Target, a DUF4873 domain-containing protein from an Acidimicrobiia bacterium: MSYQGYVRVIGEGGNILDVVEASLGAIDHPGHRWGGTMIVWSGGALDGKTMMVDLEVPGSFRAPALILPGPVSGKQRQVSVLGSGDSPFGS

Starting binder, a nanobody: QVQLQESGGGLVQAGGSLRLSCAASGNKNALRSAGWYRQAPGKEREFVAAILPDDSTYYADSVKGRFTISRDNAKNTVYLQMNSLKPEDTAVYYCASKSTGYWGQGTQVTVSS

The site comprises the target's strand residues Y6, R8, L17 through E21, W41 and Q76, and its loop residues G14, N15, I16 and K75. At the start, the binder's framework residue F47 rests on target I16 through V19, while its Y37 hydrogen-bonds to target D18 and W41. Nanobody numbering is sequential, without an antibody numbering scheme.

All structures here are predicted, and every binding outcome is computed from them rather than measured. Each design edits the binder and is compared with the incumbent, the best design so far.

Q: Good or bad for predicted binding: Y58H?

A: Good. In CDR2, the binder's Y58 lies against target R8 and V19. Histidine keeps the V19 contact and gives up the packing on R8. A smaller ring may sit more comfortably beside the long arginine, though the contacts alone do not explain the gain. Y58H joins the incumbent.

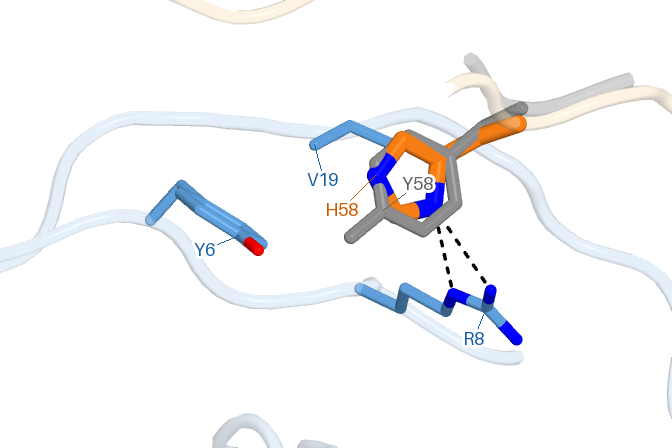
Y58H near target Y6, R8 and V19, with the old side chain gray, the new one orange and target residues blue. The close-ups each come from a single predicted structure, whose polar contacts are dashed; the text goes by what most predictions agree on, which may be fewer bonds.

Q: Is D54E an upgrade in the model?

A: No, more of a sidegrade. Neither aspartate nor glutamate makes lasting contact with the target from this CDR2 position, and the binder's nearby L52 loses its packing on target V19. The edit lengthens the side chain but preserves its negative charge, which may be why it matters so little. The incumbent keeps D54.

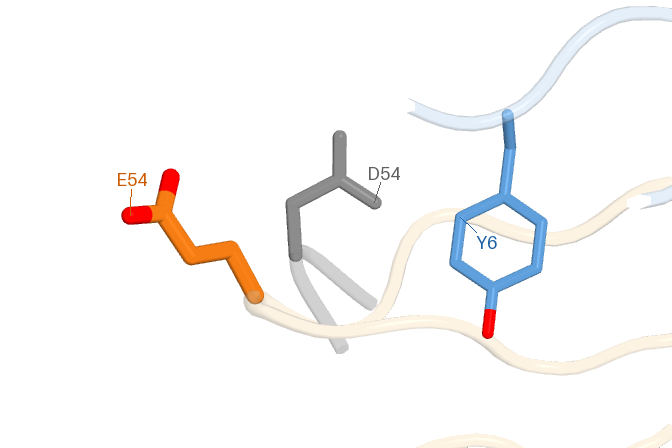
D54E with target Y6.

Q: What consequence does S33W + Y59H have for binding to the target?

A: Binding is predicted to become stronger. The incumbent's S33, in CDR1, has no consistent contact, whereas tryptophan spreads across target Y6, V19, V20 and E21. CDR2 position 59 only grazes target I16 with either side chain. The binder also gains packing from H58 to target Y6 and from A96 to target W41. The broad indole ring is the likelier cause, but this design cannot separate the edits. Both are carried forward.

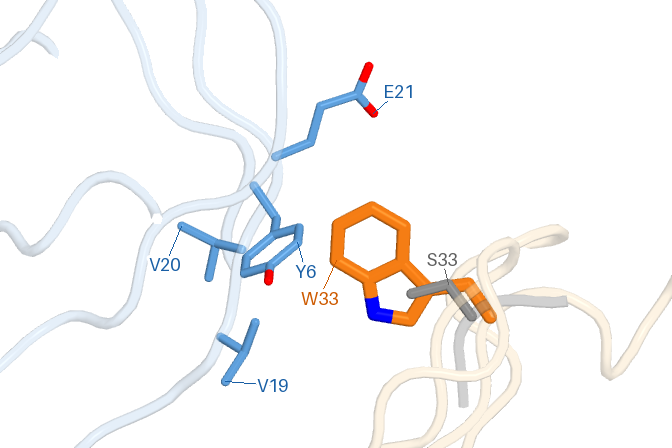
S33W with target Y6, V19, V20 and E21.

Q: Good or bad for modelled binding: W33V?

A: Bad. Valine reaches only target Y6, leaving the tryptophan's contacts with V19, V20 and E21 unmade. The packing of binder H58 on Y6 and A96 on W41 also goes, and binder K64 comes close to the like-charged target R8. A small hydrophobic side chain seems unable to span this patch, so W33 stays.

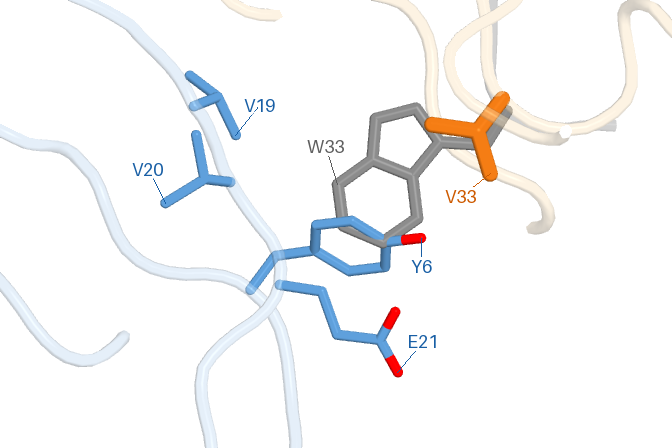
W33V with target Y6, V19, V20 and E21.

Q: Is L52Y + G101R a predicted upgrade?

A: No, a large downgrade. In the incumbent, L52 of CDR2 sits on target Y6 and V19, and G101 of CDR3 brushes target W41, K75 and Q76. The edited binder cannot be placed with confidence, so its contacts are unknown. Tyrosine could crowd the leucine's space, or arginine could be repelled by K75. Neither edit is kept.

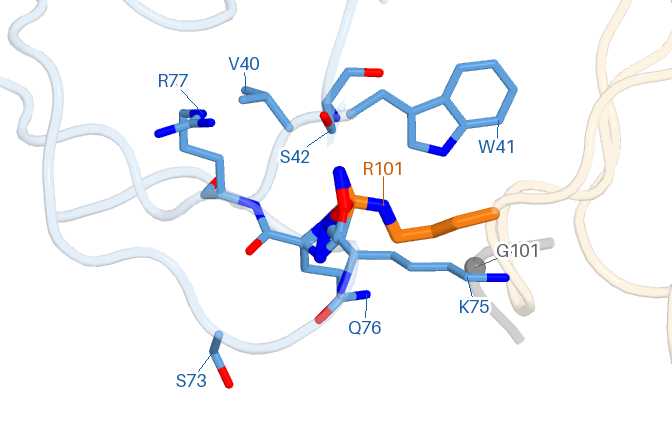
G101R with target V40, W41, S42, S73, K75, Q76 and R77.

Q: What does G101P do to binding?

A: Computed binding becomes stronger. Where glycine only skims the surface, proline packs against target W41 and Q76, although the binder's neighboring Y102 loses its contact with target K75. Proline rings pair well with aromatic faces, and proline also restricts the backbone, so it may both add contact and steady CDR3. G101P enters the incumbent.

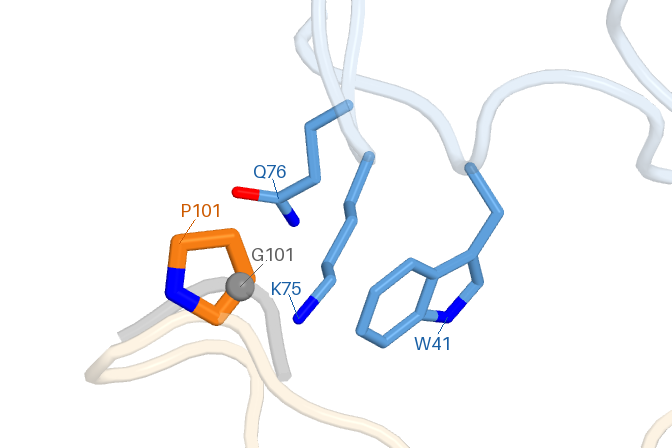
G101P with target W41, K75 and Q76.

Q: Good or bad for expected binding: H59Y?

A: Neither good nor bad. This restores the original CDR2 residue, and tyrosine, like histidine, makes only glancing contact with target I16. The indifference suggests that the earlier gain from S33W + Y59H came from the tryptophan. The incumbent retains H59.

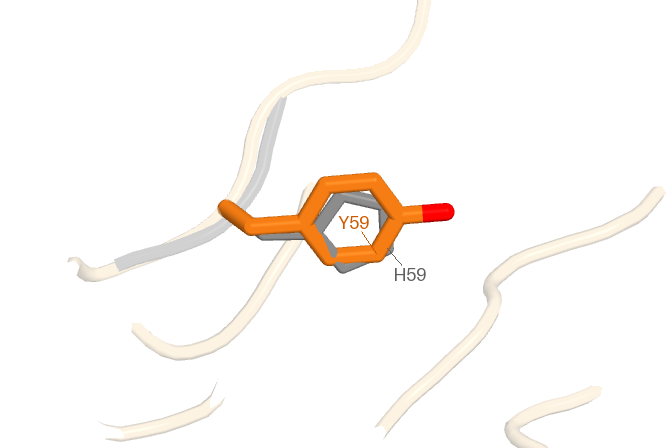
H59Y, with no target residue close enough to be drawn.

Q: Does the model make L52F an upgrade?

A: No, a steep downgrade. Leucine's fit against target Y6 and V19 gives way to a complex with no reliable predicted arrangement. Phenylalanine is also hydrophobic, so shape is the likelier problem: a rigid ring may not fit where a branched chain does. The same crowding could account for L52Y + G101R. L52 stays.

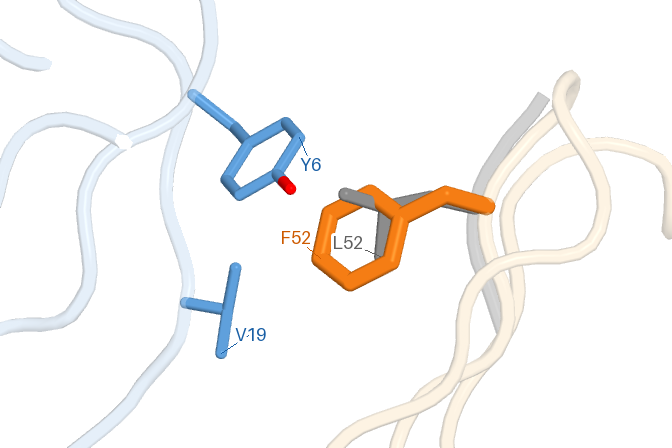
L52F laid onto the earlier design's pose, with target Y6 and V19.

Q: What consequence does A96S have for binding?

A: Predicted binding becomes weaker. Serine still lies against target W41 from this CDR3 position, but puts a polar hydroxyl beside the aromatic ring. The binder's K98 loses its salt bridge to target D18 and its hydrogen bond to the V19 backbone, suggesting that the loop shifts. A salt bridge gained between binder E44 and target K49 does not compensate, and A96 remains.

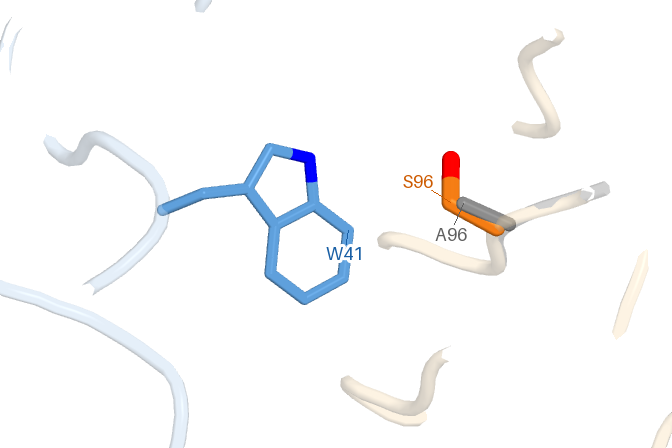
A96S with target W41.

Q: Good or bad for computed binding: S97G + P101L?

A: Bad, by a wide margin. In CDR3, glycine drops the slight contact of S97 with target W41, while leucine packs on target W41 and Q76 as proline does. The binder's Y37 loses its hydrogen bond to W41, and the E44 bridge to target K49 appears. Both edits could loosen the loop, and neither can be blamed separately. The incumbent stands.

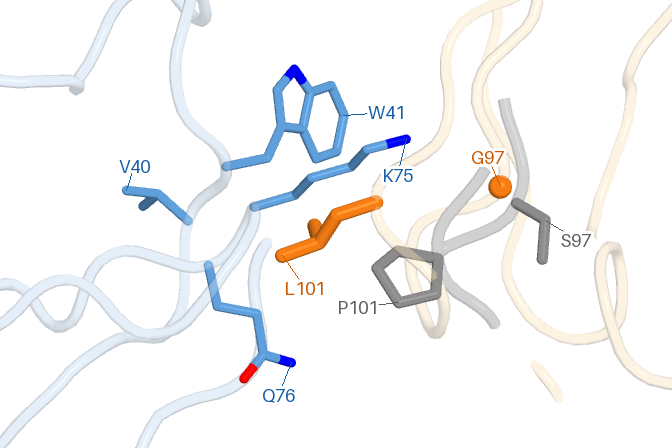
S97G + P101L with target V40, W41, K75 and Q76.

Q: Is S56R an upgrade for predicted binding?

A: No, a large downgrade. Serine at this CDR2 position scarcely reaches target Y6, whereas arginine hydrogen-bonds to it. Binder E44 also pairs with target K49, but binder L52 comes off target V19. The long, charged side chain may disturb the packing nearby, though D54E loses the same contact harmlessly, so the explanation is incomplete. S56 is retained.

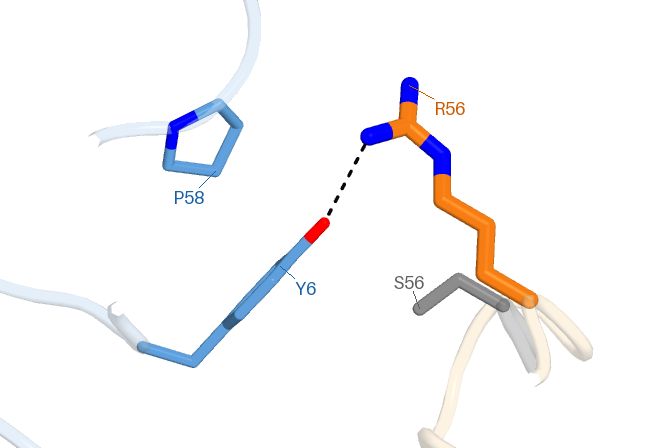
S56R with target Y6 and P58.

Q: How does L52F + S97R affect binding?

A: Modelled binding becomes much weaker. The incumbent has L52 on target Y6 and V19 and S97 at the edge of target W41, but the edited binder has no trustworthy placement. Since L52F does this alone, the result says little about arginine at 97. Both edits are dropped.

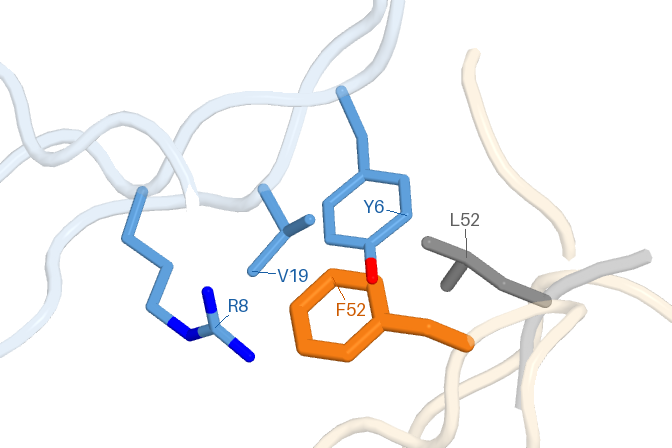
L52F with target Y6, R8 and V19.

Q: Good or bad for binding in the model: S97Y?

A: Very bad. Despite its size, tyrosine hardly touches target W41, just like serine. Next door, binder K98 loses its bonds to target D18 and the V19 backbone. New contacts form from binder E44 to target K49, P101 to K75, and W103 to the S42 backbone, suggesting that the added bulk repositions CDR3 unfavorably. S97 stays.

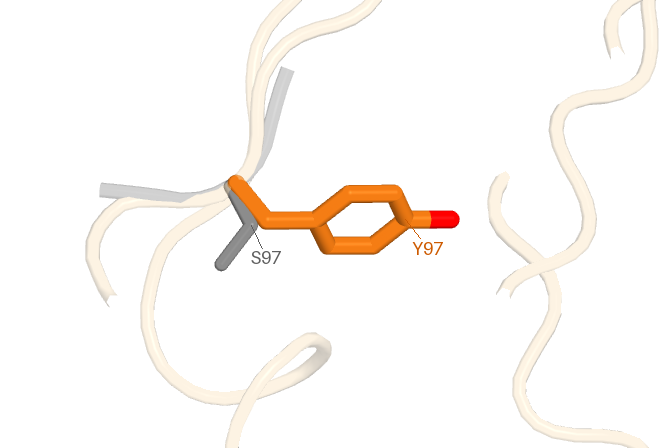
S97Y, with no target residue close enough to be drawn.

Q: Is S97I a computed upgrade?

A: No, a sharp downgrade. Isoleucine likewise only grazes target W41. Binder K98 again lets go of target D18 and V19, while binder E44 and W103 pick up target K49 and S42. With aromatic and aliphatic replacements behaving alike, serine's role is probably to support the loop shape that positions K98. The incumbent is unchanged.

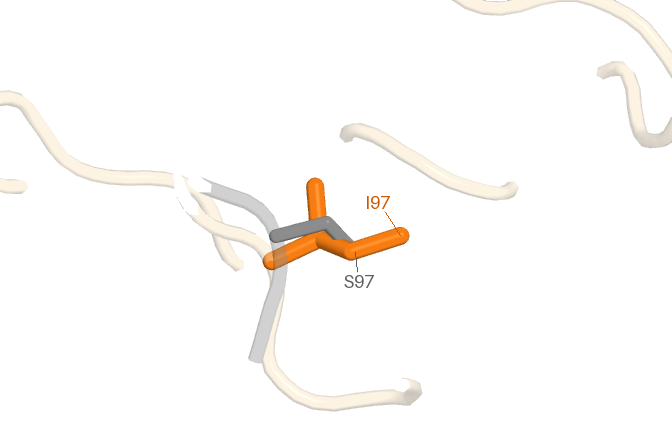
S97I, with no target residue close enough to be drawn.

Q: What consequence does W33A + K98R have for binding?

A: Binding is expected to become far weaker. Alanine reduces the broad CDR1 contact to a light touch on target Y6, and binder H58 leaves Y6. In CDR3, arginine preserves lysine's contacts with target D18 and W41 and adds packing on V20, but its backbone hydrogen bond goes to I39 instead of V19. Given W33V, losing tryptophan probably contributes; the effect of K98R alone is unknown. Neither is adopted.

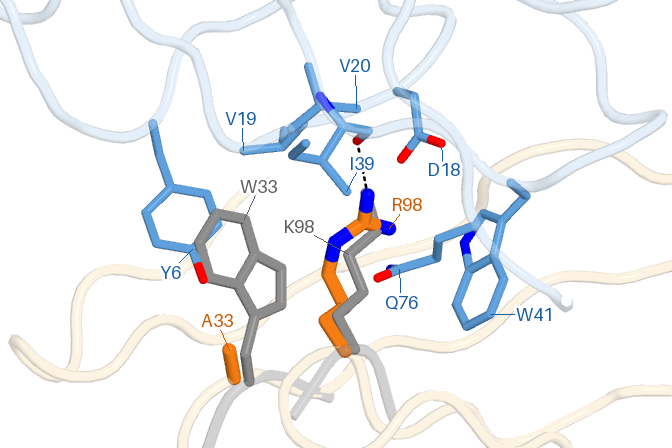
W33A + K98R with target Y6, D18, V19, V20, I39, W41 and Q76.

Q: Good or bad for predicted binding: W33Y?

A: Bad, and substantially so. Tyrosine hydrogen-bonds to the backbone of target V19 and still lies against E21, but lacks tryptophan's packing on Y6, V19 and V20. Binder H58 also loses target Y6. Neither an aromatic ring nor an added hydrogen bond seems to replace the indole's coverage, so W33 remains.

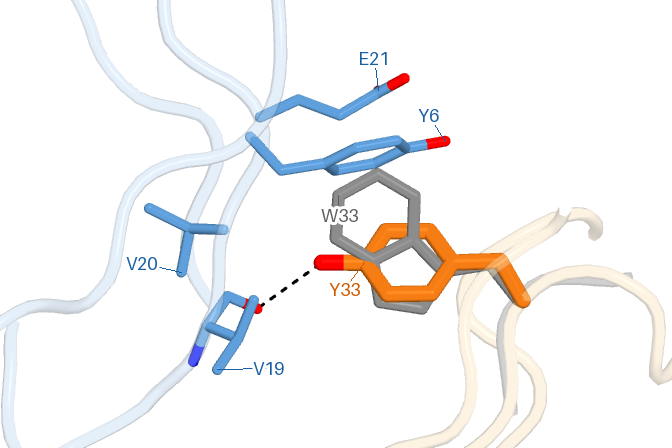
W33Y with target Y6, V19, V20 and E21.

Q: Is D54S an upgrade in modelled binding?

A: No, a major downgrade. The incumbent's D54 just brushes target Y6, and serine has no stable contact. Yet binder L52 leaves target V19, and binder K98 abandons D18 and the V19 backbone for a salt bridge with E21. The E44 and W103 bonds to target K49 and S42 reappear. Since glutamate is tolerated, the negative charge may matter indirectly, but the position's own contacts do not show how. D54 is kept.

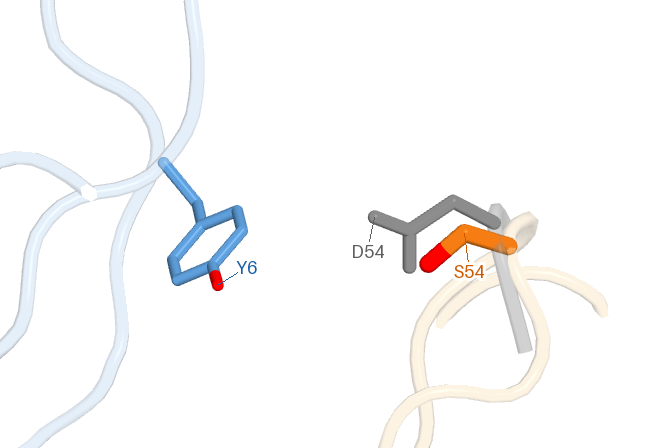
D54S with target Y6.

Q: What effect does K98L have on binding?

A: Predicted binding becomes much weaker. Leucine keeps the CDR3 packing on target W41 but has no amino group to bond with target D18 or the V19 backbone. Binder W33 also loses V19, while binder E44 and P101 gain target K49 and K75. Lysine seems suited here because it combines a nonpolar stem with a charged tip. K98 stays.

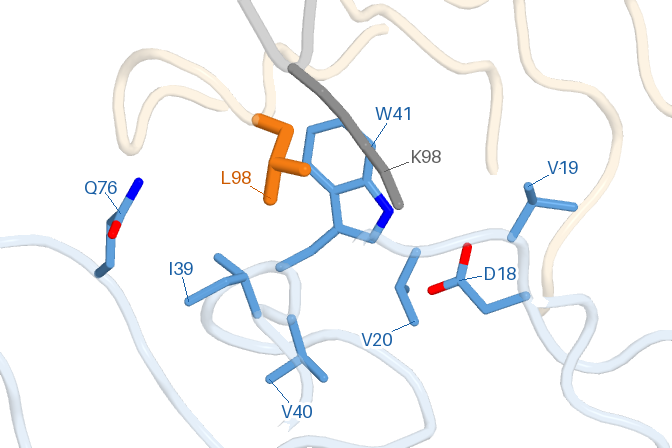
K98L with target D18, V19, V20, I39, V40, W41 and Q76.

The best design overall carries S33W + Y58H + Y59H + G101P. Its predicted binding is far better than the starting binder's, and its interface is modelled with confidence.

Final sequence: QVQLQESGGGLVQAGGSLRLSCAASGNKNALRWAGWYRQAPGKEREFVAAILPDDSTHHADSVKGRFTISRDNAKNTVYLQMNSLKPEDTAVYYCASKSTPYWGQGTQVTVSS

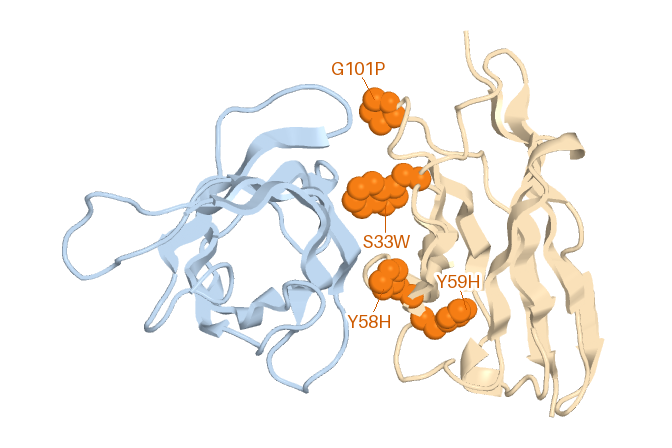
The whole final complex, with the target pale blue, the binder pale orange and side chains that differ from the start as orange spheres.

The predictions favor a binder that covers two patches of this target. Around target Y6 and V19, they favor a broad tryptophan at 33, a nonaromatic leucine at 52, and histidine at 58, which in the final model packs on both and hydrogen-bonds to target R8. Framework F47 covers the adjoining stretch from I16 to V19. Around target W41, they favor close packing from binder A96, P101, Y37 and W103. Lysine at 98 links the patches, lying on W41 while bonding to target D18 and the V19 backbone.

Away from the main contacts, the models favor serine at 56 and 97 and an acidic residue at 54, while 59 accepts histidine or tyrosine. They disfavor smaller side chains at 33, rings at 52, arginine at 56, a hydroxyl at 96, bulk at 97 and an uncharged leucine at 98. An extra polar contact is no guarantee of progress: the salt bridge from binder E44 to target K49 turns up repeatedly in designs predicted to bind worse.